# Nanobody substitutions against PF1300

The target is UPF0248 protein PF1300 from Pyrococcus furiosus.

Target sequence: MRKGSVKEVLAKIKYDPRENEEDYFIIIEHRGSYGNVRKIPVSLIELGHGYFFVGETQIPYHRILKVVRKDGRVVWESRKRGLK

Starting nanobody, numbered sequentially along the chain: EVQLVESGGGLVQPGGSLRLSCAASGFSFGPVFDIGWVRRAPGKGEELVAYFERYFDQTDYADSVKGRFTISADISKNTAYLQMNSLRVEDTAVYYCAKDYYMLLPIFKHWGQGTLVTVSS

The two are predicted to dock like this:
Amino acid sequence: MRKGSVKEVLAKIKYDPRENEEDYFIIIEHRGSYGNVRKIPVSLIELGHGYFFVGETQIPYHRILKVVRKDGRVVWESRKRGLK
Amino acid sequence: EVQLVESGGGLVQPGGSLRLSCAASGFSFGPVFDIGWVRRAPGKGEELVAYFERYFDQTDYADSVKGRFTISADISKNTAYLQMNSLRVEDTAVYYCAKDYYMLLPIFKHWGQGTLVTVSS
Repeated sequence: MRKGSVKEVLAKIKYDPRENEEDYFIIIEHRGSYGNVRKIPVSLIELGHGYFFVGETQIPYHRILKVVRKDGRVVWESRKRGLK
Repeated sequence: EVQLVESGGGLVQPGGSLRLSCAASGFSFGPVFDIGWVRRAPGKGEELVAYFERYFDQTDYADSVKGRFTISADISKNTAYLQMNSLRVEDTAVYYCAKDYYMLLPIFKHWGQGTLVTVSS
């Protein structure tokens, strides 16, 4: 299921010319959202060292639960959910 | 490139109905997408009146339109719709179709150019 760090997966999606970032979304933990999760297009995030940005908001990578493609395929998933 | 084109606006009497269309290109409606309808009335800010999130299968409406407006999408036509029933004068606005919702307002990455709805006797 998980094939590497989420940062590495996101970097491939954003910077590998064979990928199109418009095809991908992240699912994050987000208090205050229904179900405590939120879907954010990868095209709207910027990658930092220990965190990513959505606009001015810094979010730690460990909040990411999944990375999904527009066709529904899960290309990365956190083991954190599976351990609890 | 993502494009959204609205149509179906016009002049209608109070109590009437209109159906707005949002034709999409540059992406496909499939298992993972979102789409919203936002309106801007004269002298007022933007209001998200209807929102559909396909991945979570979640539909939300503004309190001002609940029970009167219905959002839908036809995947085969790559088109989203807003069915507006029991229209009121206060529904008069430019209506925008929008995609790729953010956490903050003004909140969508992609916007159409808008279609005017006027509700007047």

All structures and outcomes here are computational predictions, untested by experiment.

## Round 1

How do p.Glu53Asp and p.Phe56Leu, both in the binder's CDR2, affect the starting design?

Predicted affinity is higher, and this variant becomes the current lead. The start has no reliable placement on the target, whereas now both new residues rest against target Lys39, with Asp53 forming a salt bridge to it. Smaller side chains may fit better around this lysine, though neither substitution can be credited alone.

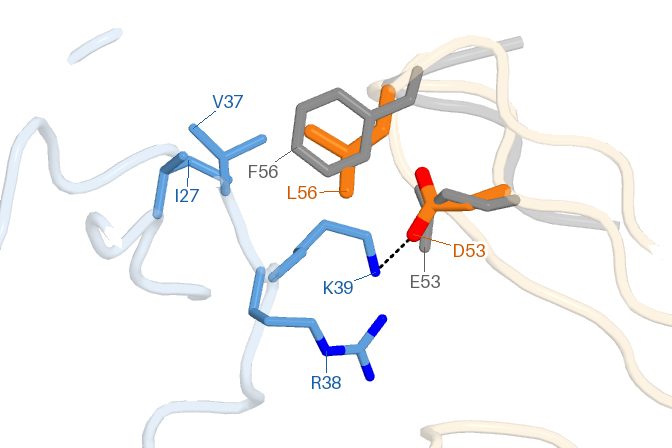
The p.Glu53Asp and p.Phe56Leu sites, with old side chains gray, new ones orange, and target Ile27, Val37, Arg38 and Lys39 blue. In every panel, a dashed line is a polar contact in that particular model; the description keeps to bonds found in a majority of the models.

## Round 2

What happens with p.Val32Leu in CDR1 and p.Tyr55Gln in CDR2?

The pair is strongly disfavored by the calculation. In the current lead, Val32 touches target Phe25, Lys39 and Lys70, while Tyr55 lies against target Ile27, Lys39 and Val68 and hydrogen-bonds to Lys66. The variant cannot be placed reliably, perhaps because leucine crowds its site or glutamine cannot replace the ring.

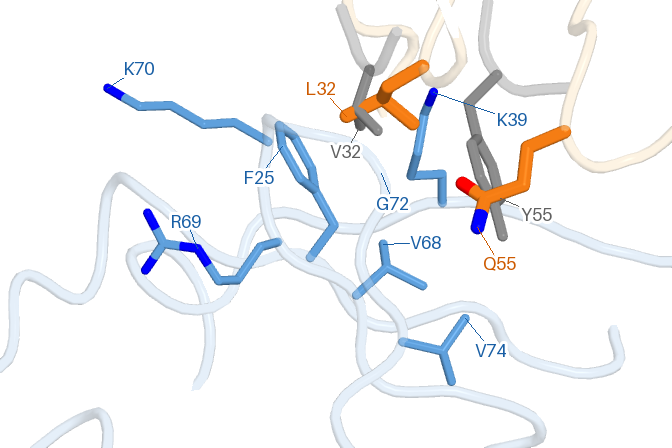
The p.Val32Leu and p.Tyr55Gln sites near target Phe25, Lys39, Val68 and Lys70.

## Round 3

What does p.Met103Ser do in CDR3?

Predicted affinity is about the same, so methionine stays. Its packing against target His30 and Arg38 gives way to a serine hydrogen bond with Arg38. Elsewhere, binder Val32 gains contact with target Val68, and binder Tyr101 loses target Arg38. These changes may roughly cancel.

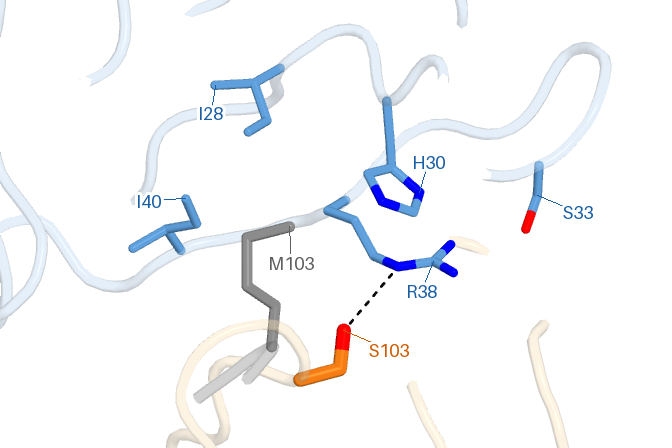
The p.Met103Ser site with target His30, Arg38 and Ile40.

## Round 4

How does the binder fare with p.Val32Gln in CDR1 and p.Tyr101Val in CDR3?

Together they are predicted to diminish binding sharply. With no dependable pose, neither Val32's packing near target Phe25 nor Tyr101's against target Arg38 has a clear replacement. Polar glutamine may suit the valine's site poorly, but the two effects cannot be separated.

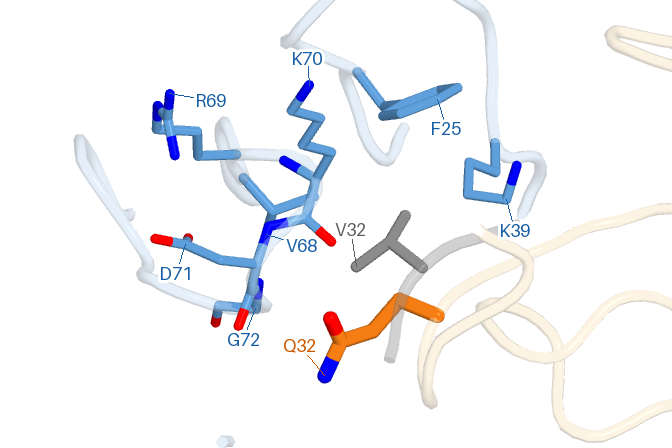
The p.Val32Gln substitution laid onto the earlier pose, near target Phe25, Lys39 and Lys70.

## Round 5

What follows from p.Tyr55Asp alone in CDR2?

Predicted affinity is far lower, and the binder's placement becomes uncertain. Aspartate could in principle pair with target Lys39 or Lys66, but it probably cannot cover the nonpolar Ile27 and Val68 as the tyrosine ring does.

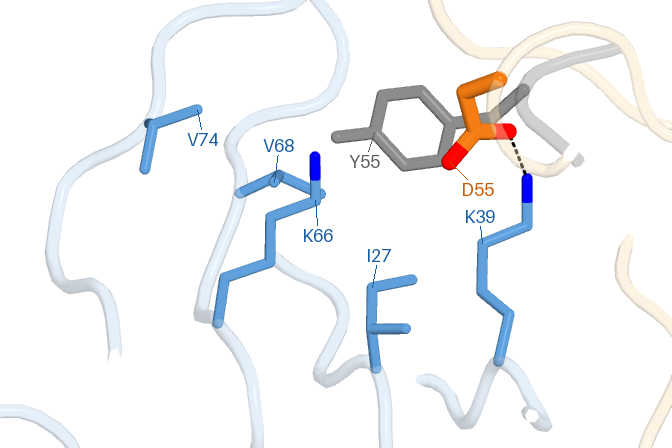
The p.Tyr55Asp site among target Ile27, Lys39, Lys66 and Val68.

## Round 6

What about the opposite charge, with p.Tyr55Arg?

This is computed to be highly unfavorable, again leaving no trustworthy pose. Target Lys39 and Lys66 may repel arginine, but since both charges fare badly, losing tyrosine's ring and hydroxyl is the simpler inference.

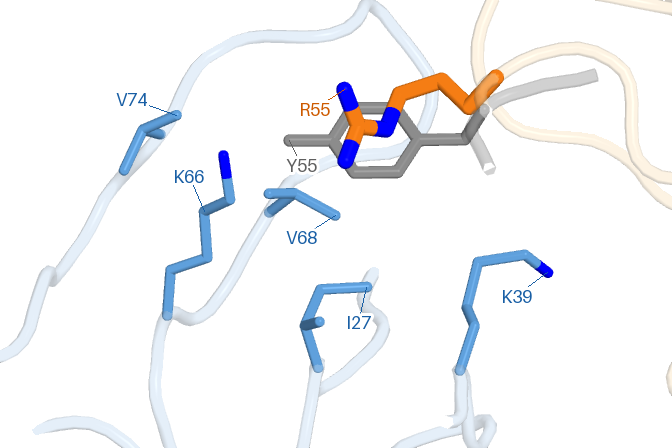
The p.Tyr55Arg substitution overlaid on the earlier pose, with target Ile27, Lys39, Lys66 and Val68.

## Round 7

How does p.Gln58Ile in CDR2 compare with the current lead?

The calculation has no clear preference, and glutamine is retained. Either side chain touches target Tyr34, suggesting that this contact tolerates polar and nonpolar partners. Binder Asp53 loses its packing against target Lys39, while binder Asp100 no longer sits close to the like-charged target Glu22.

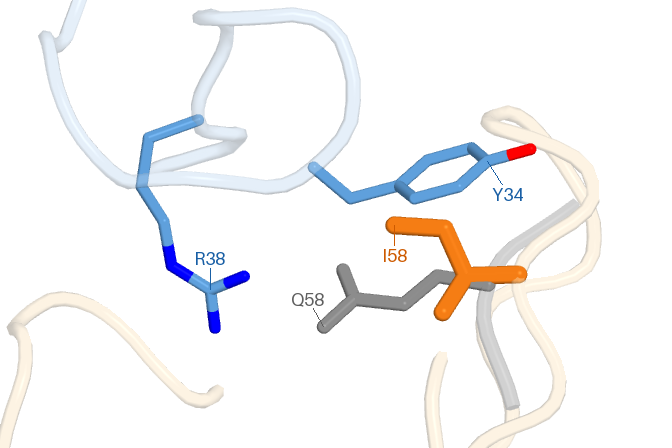
The p.Gln58Ile site beside target Tyr34 and Arg38.

## Round 8

What is the effect of p.Asp100Trp in CDR3?

It is predicted to diminish binding greatly. Asp100 lies against target Pro41 and near Glu22. Tryptophan removes the potential repulsion between the acids, yet no convincing complex emerges. Its bulk may not fit, or aspartate may help shape the loop.

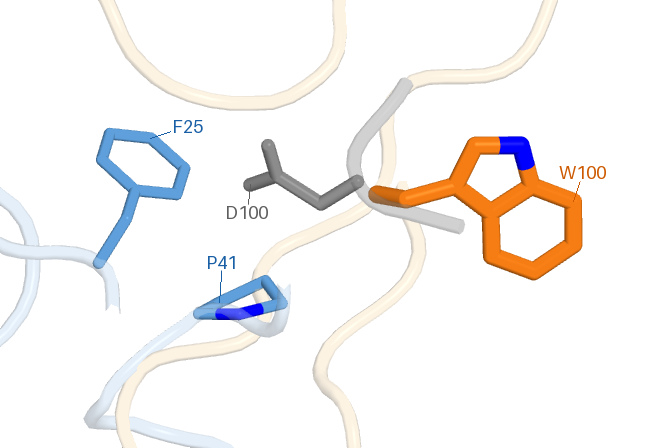
The p.Asp100Trp substitution laid onto the earlier pose, beside target Phe25 and Pro41.

## Round 9

What comes of p.Pro31Ala in CDR1?

Computed binding is essentially unchanged, and proline stays. Both residues touch target Asp71, so that contact apparently does not need the proline ring. Binder Met103 loses its contact with target Arg38 at no evident cost.

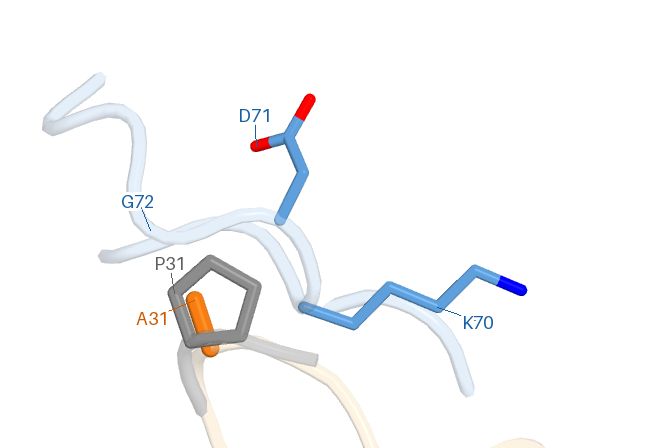
The p.Pro31Ala site with target Lys70, Asp71 and Gly72.

## Round 10

How do p.Val32Asp in CDR1 and p.Asp57Tyr in CDR2 perform together?

They are heavily disfavored by the calculation, and the pose is uncertain. Asp57 only grazes target Tyr34, whereas Val32 nestles against target Phe25, Lys39 and Lys70. Burying a charge in the valine's place could be costly, although the new tyrosine may also contribute.

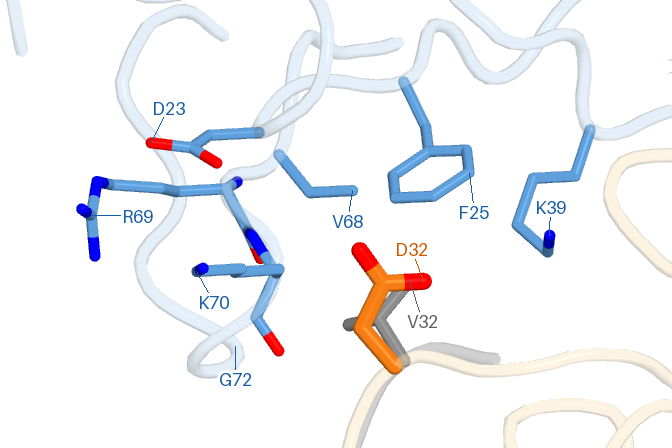
The p.Val32Asp substitution overlaid on the earlier pose, near target Phe25, Lys39 and Lys70.

## Round 11

What does p.Met103Phe do in CDR3?

It is predicted to boost binding and joins the current lead. Phenylalanine keeps methionine's contacts with target His30 and Arg38 and also reaches Ile40. Its broad ring plausibly covers this patch more fully than methionine or serine can.

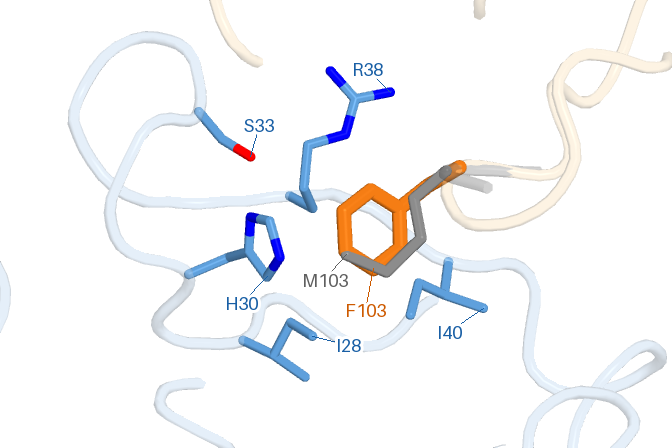
The p.Met103Phe site with target His30, Arg38 and Ile40.

## Round 12

What results from combining p.Leu56Ile in CDR2 with p.Tyr101Gln in CDR3?

Predicted affinity is much lower. Leu56 rests against target Val37 and Lys39, and Tyr101 against target Arg38, but the variant has no reliable pose. Isoleucine's branching nearer the backbone, the loss of the aromatic ring, or both could be responsible.

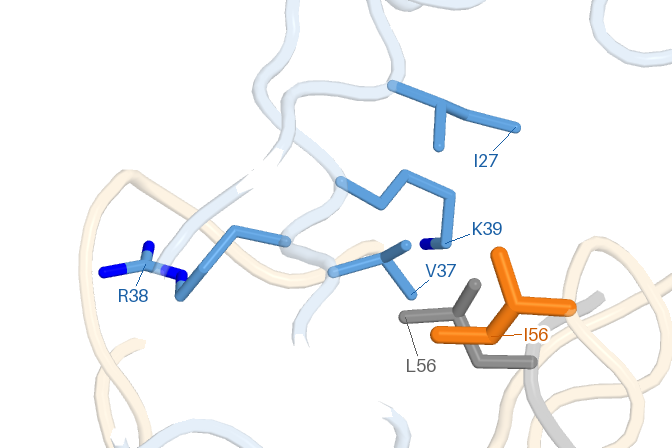
The p.Leu56Ile site near target Ile27, Val37, Arg38 and Lys39.

## Round 13

How does the design respond to p.Tyr102Gly in CDR3?

The substitution is computed to be highly favorable and is carried forward. Tyr102 leans on target Leu44, whereas glycine only brushes Ile40, Pro41, Leu44 and Val54.

The gains appear elsewhere: binder Leu56 reaches target Ile27, binder Leu104 reaches target Ile59, and binder Gln58 hydrogen-bonds to the backbone of target Val37. Binder Asp57 and Gln58 give up their contacts with target Tyr34. Removing the ring may let the whole binder settle into a closer fit.

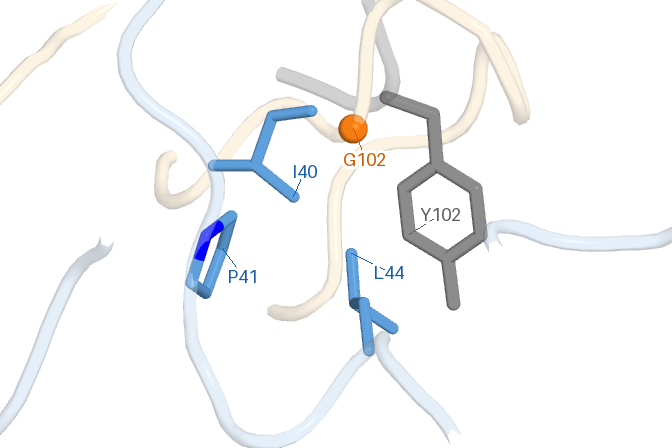
The p.Tyr102Gly site beside target Ile40, Pro41 and Leu44.

## Round 14

What happens when p.Asp34Asn in CDR1 accompanies p.Tyr55Arg in CDR2?

The combination is strongly disfavored by the calculation and cannot be placed with confidence. Neutral asparagine cannot keep Asp34's salt bridge to target Lys39, and arginine removes the Tyr55 ring. Because p.Tyr55Arg alone is so damaging in round 6, the cost of p.Asp34Asn remains unknown.

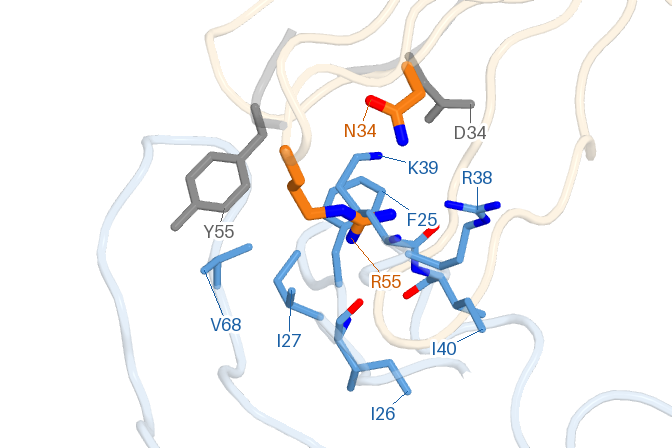
The p.Asp34Asn and p.Tyr55Arg substitutions laid onto the earlier pose, with target Phe25, Ile27, Lys39 and Val68.

## Round 15

What does the charge reversal p.Asp100Lys do in CDR3?

Predicted affinity is far lower. Lysine might be expected to attract target Glu22, but the complex loses its defined pose. As with tryptophan, a longer side chain may not fit beside target Pro41; the contacts alone do not explain the preference for aspartate.

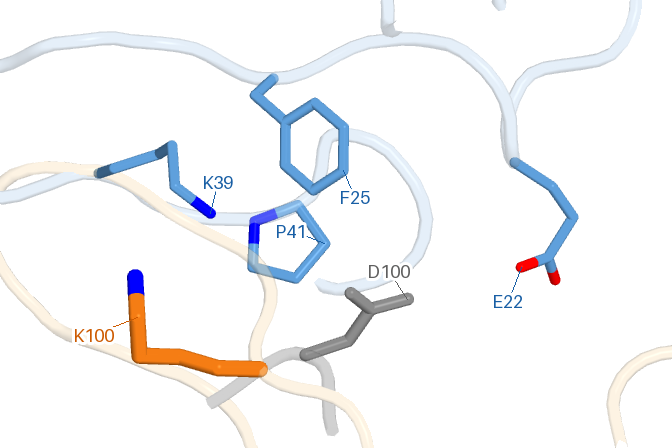
The p.Asp100Lys substitution overlaid on the earlier pose, near target Glu22 and Pro41.

## Round 16

How do p.Gln58Ile in CDR2 and p.Gly102Tyr in CDR3 fare together?

They are predicted to diminish binding greatly. Ile58 loses glutamine's hydrogen bond to target Val37 and finds no lasting contact. Tyr102 touches target Leu44 and Val54, but binder Asp53, Tyr55 and Leu56 lose packing against target Lys39, Val68 and Ile27, respectively.

Restoring tyrosine undoes round 13 and probably explains much of the drop. Isoleucine may also matter, since its neutral result in round 7 predates the Val37 hydrogen bond.

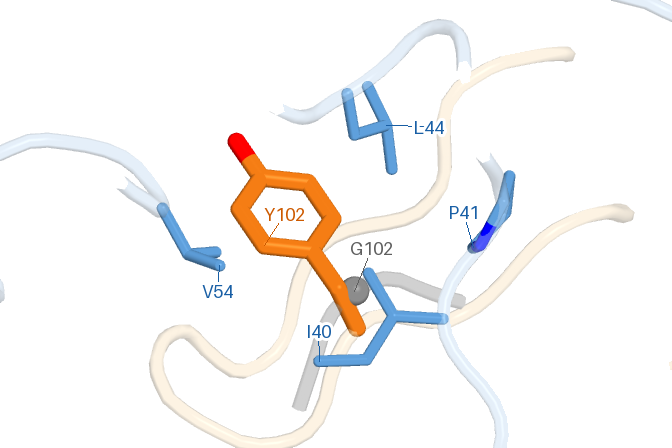
The p.Gly102Tyr site with target Ile40, Pro41, Leu44 and Val54.

## Round 17

What is the effect of p.Tyr55Met in CDR2?

It is computed to be very unfavorable, leaving no dependable pose. Methionine is nonpolar, like target Ile27 and Val68, but lacks tyrosine's flat ring and a hydroxyl for target Lys66. Hydrophobic character alone seems insufficient here.

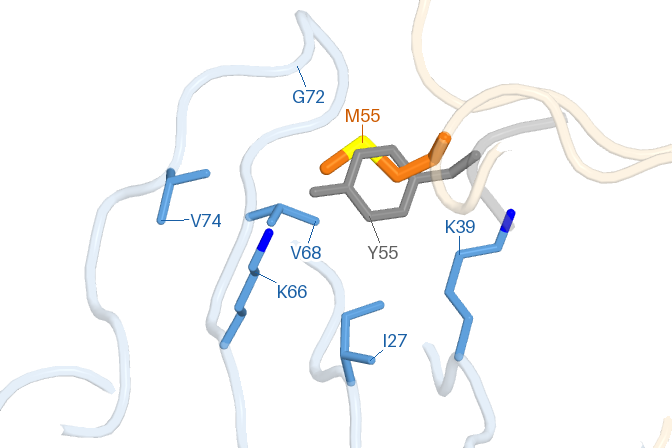
The p.Tyr55Met site among target Ile27, Lys39, Lys66 and Val68.

## What this target wants from a binder

The best design comes from round 13 and carries p.Glu53Asp, p.Phe56Leu, p.Tyr102Gly and p.Met103Phe. Its predicted affinity is far higher than the start's, and its interface is modelled with confidence.

Final sequence: EVQLVESGGGLVQPGGSLRLSCAASGFSFGPVFDIGWVRRAPGKGEELVAYFDRYLDQTDYADSVKGRFTISADISKNTAYLQMNSLRVEDTAVYYCAKDYGFLLPIFKHWGQGTLVTVSS

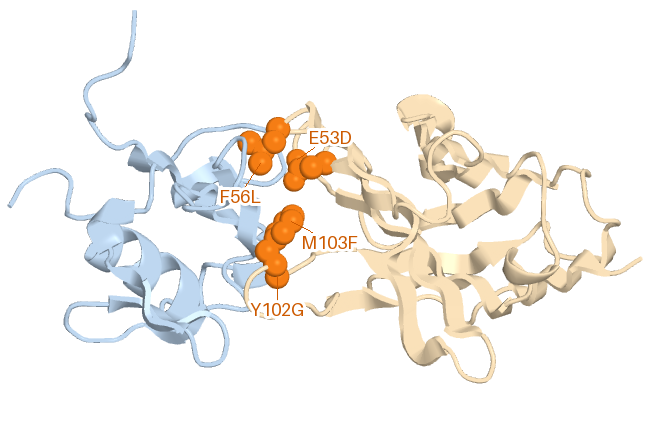
The whole final complex, with the target pale blue, the binder pale orange and side chains that differ from the start as orange spheres.

The predictions favor a binder that surrounds target Lys39, with Asp34 and Asp53 forming salt bridges while Val32, Tyr55 and Leu56 pack against it and the nearby nonpolar surface. Tyrosine is preferred over every replacement tried at position 55. Valine at 32 and leucine at 56 also appear suitable, though they are tested only in paired substitutions. Binder Gln58 adds a hydrogen bond to the target backbone.

In CDR3, the calculation favors aspartate at 100, glycine at 102 and an aromatic ring at 103, which ends up against target Arg38. Binder Leu104 and Leu105 cover the patch around target Val54, and binder Lys109 and His110 engage target Glu22, though none of these is varied. Position 31 accepts proline or alanine.

The predictions argue against replacing Tyr55, putting a bulky tyrosine at 102, or swapping Asp100 for a large residue merely because it lies near another acid.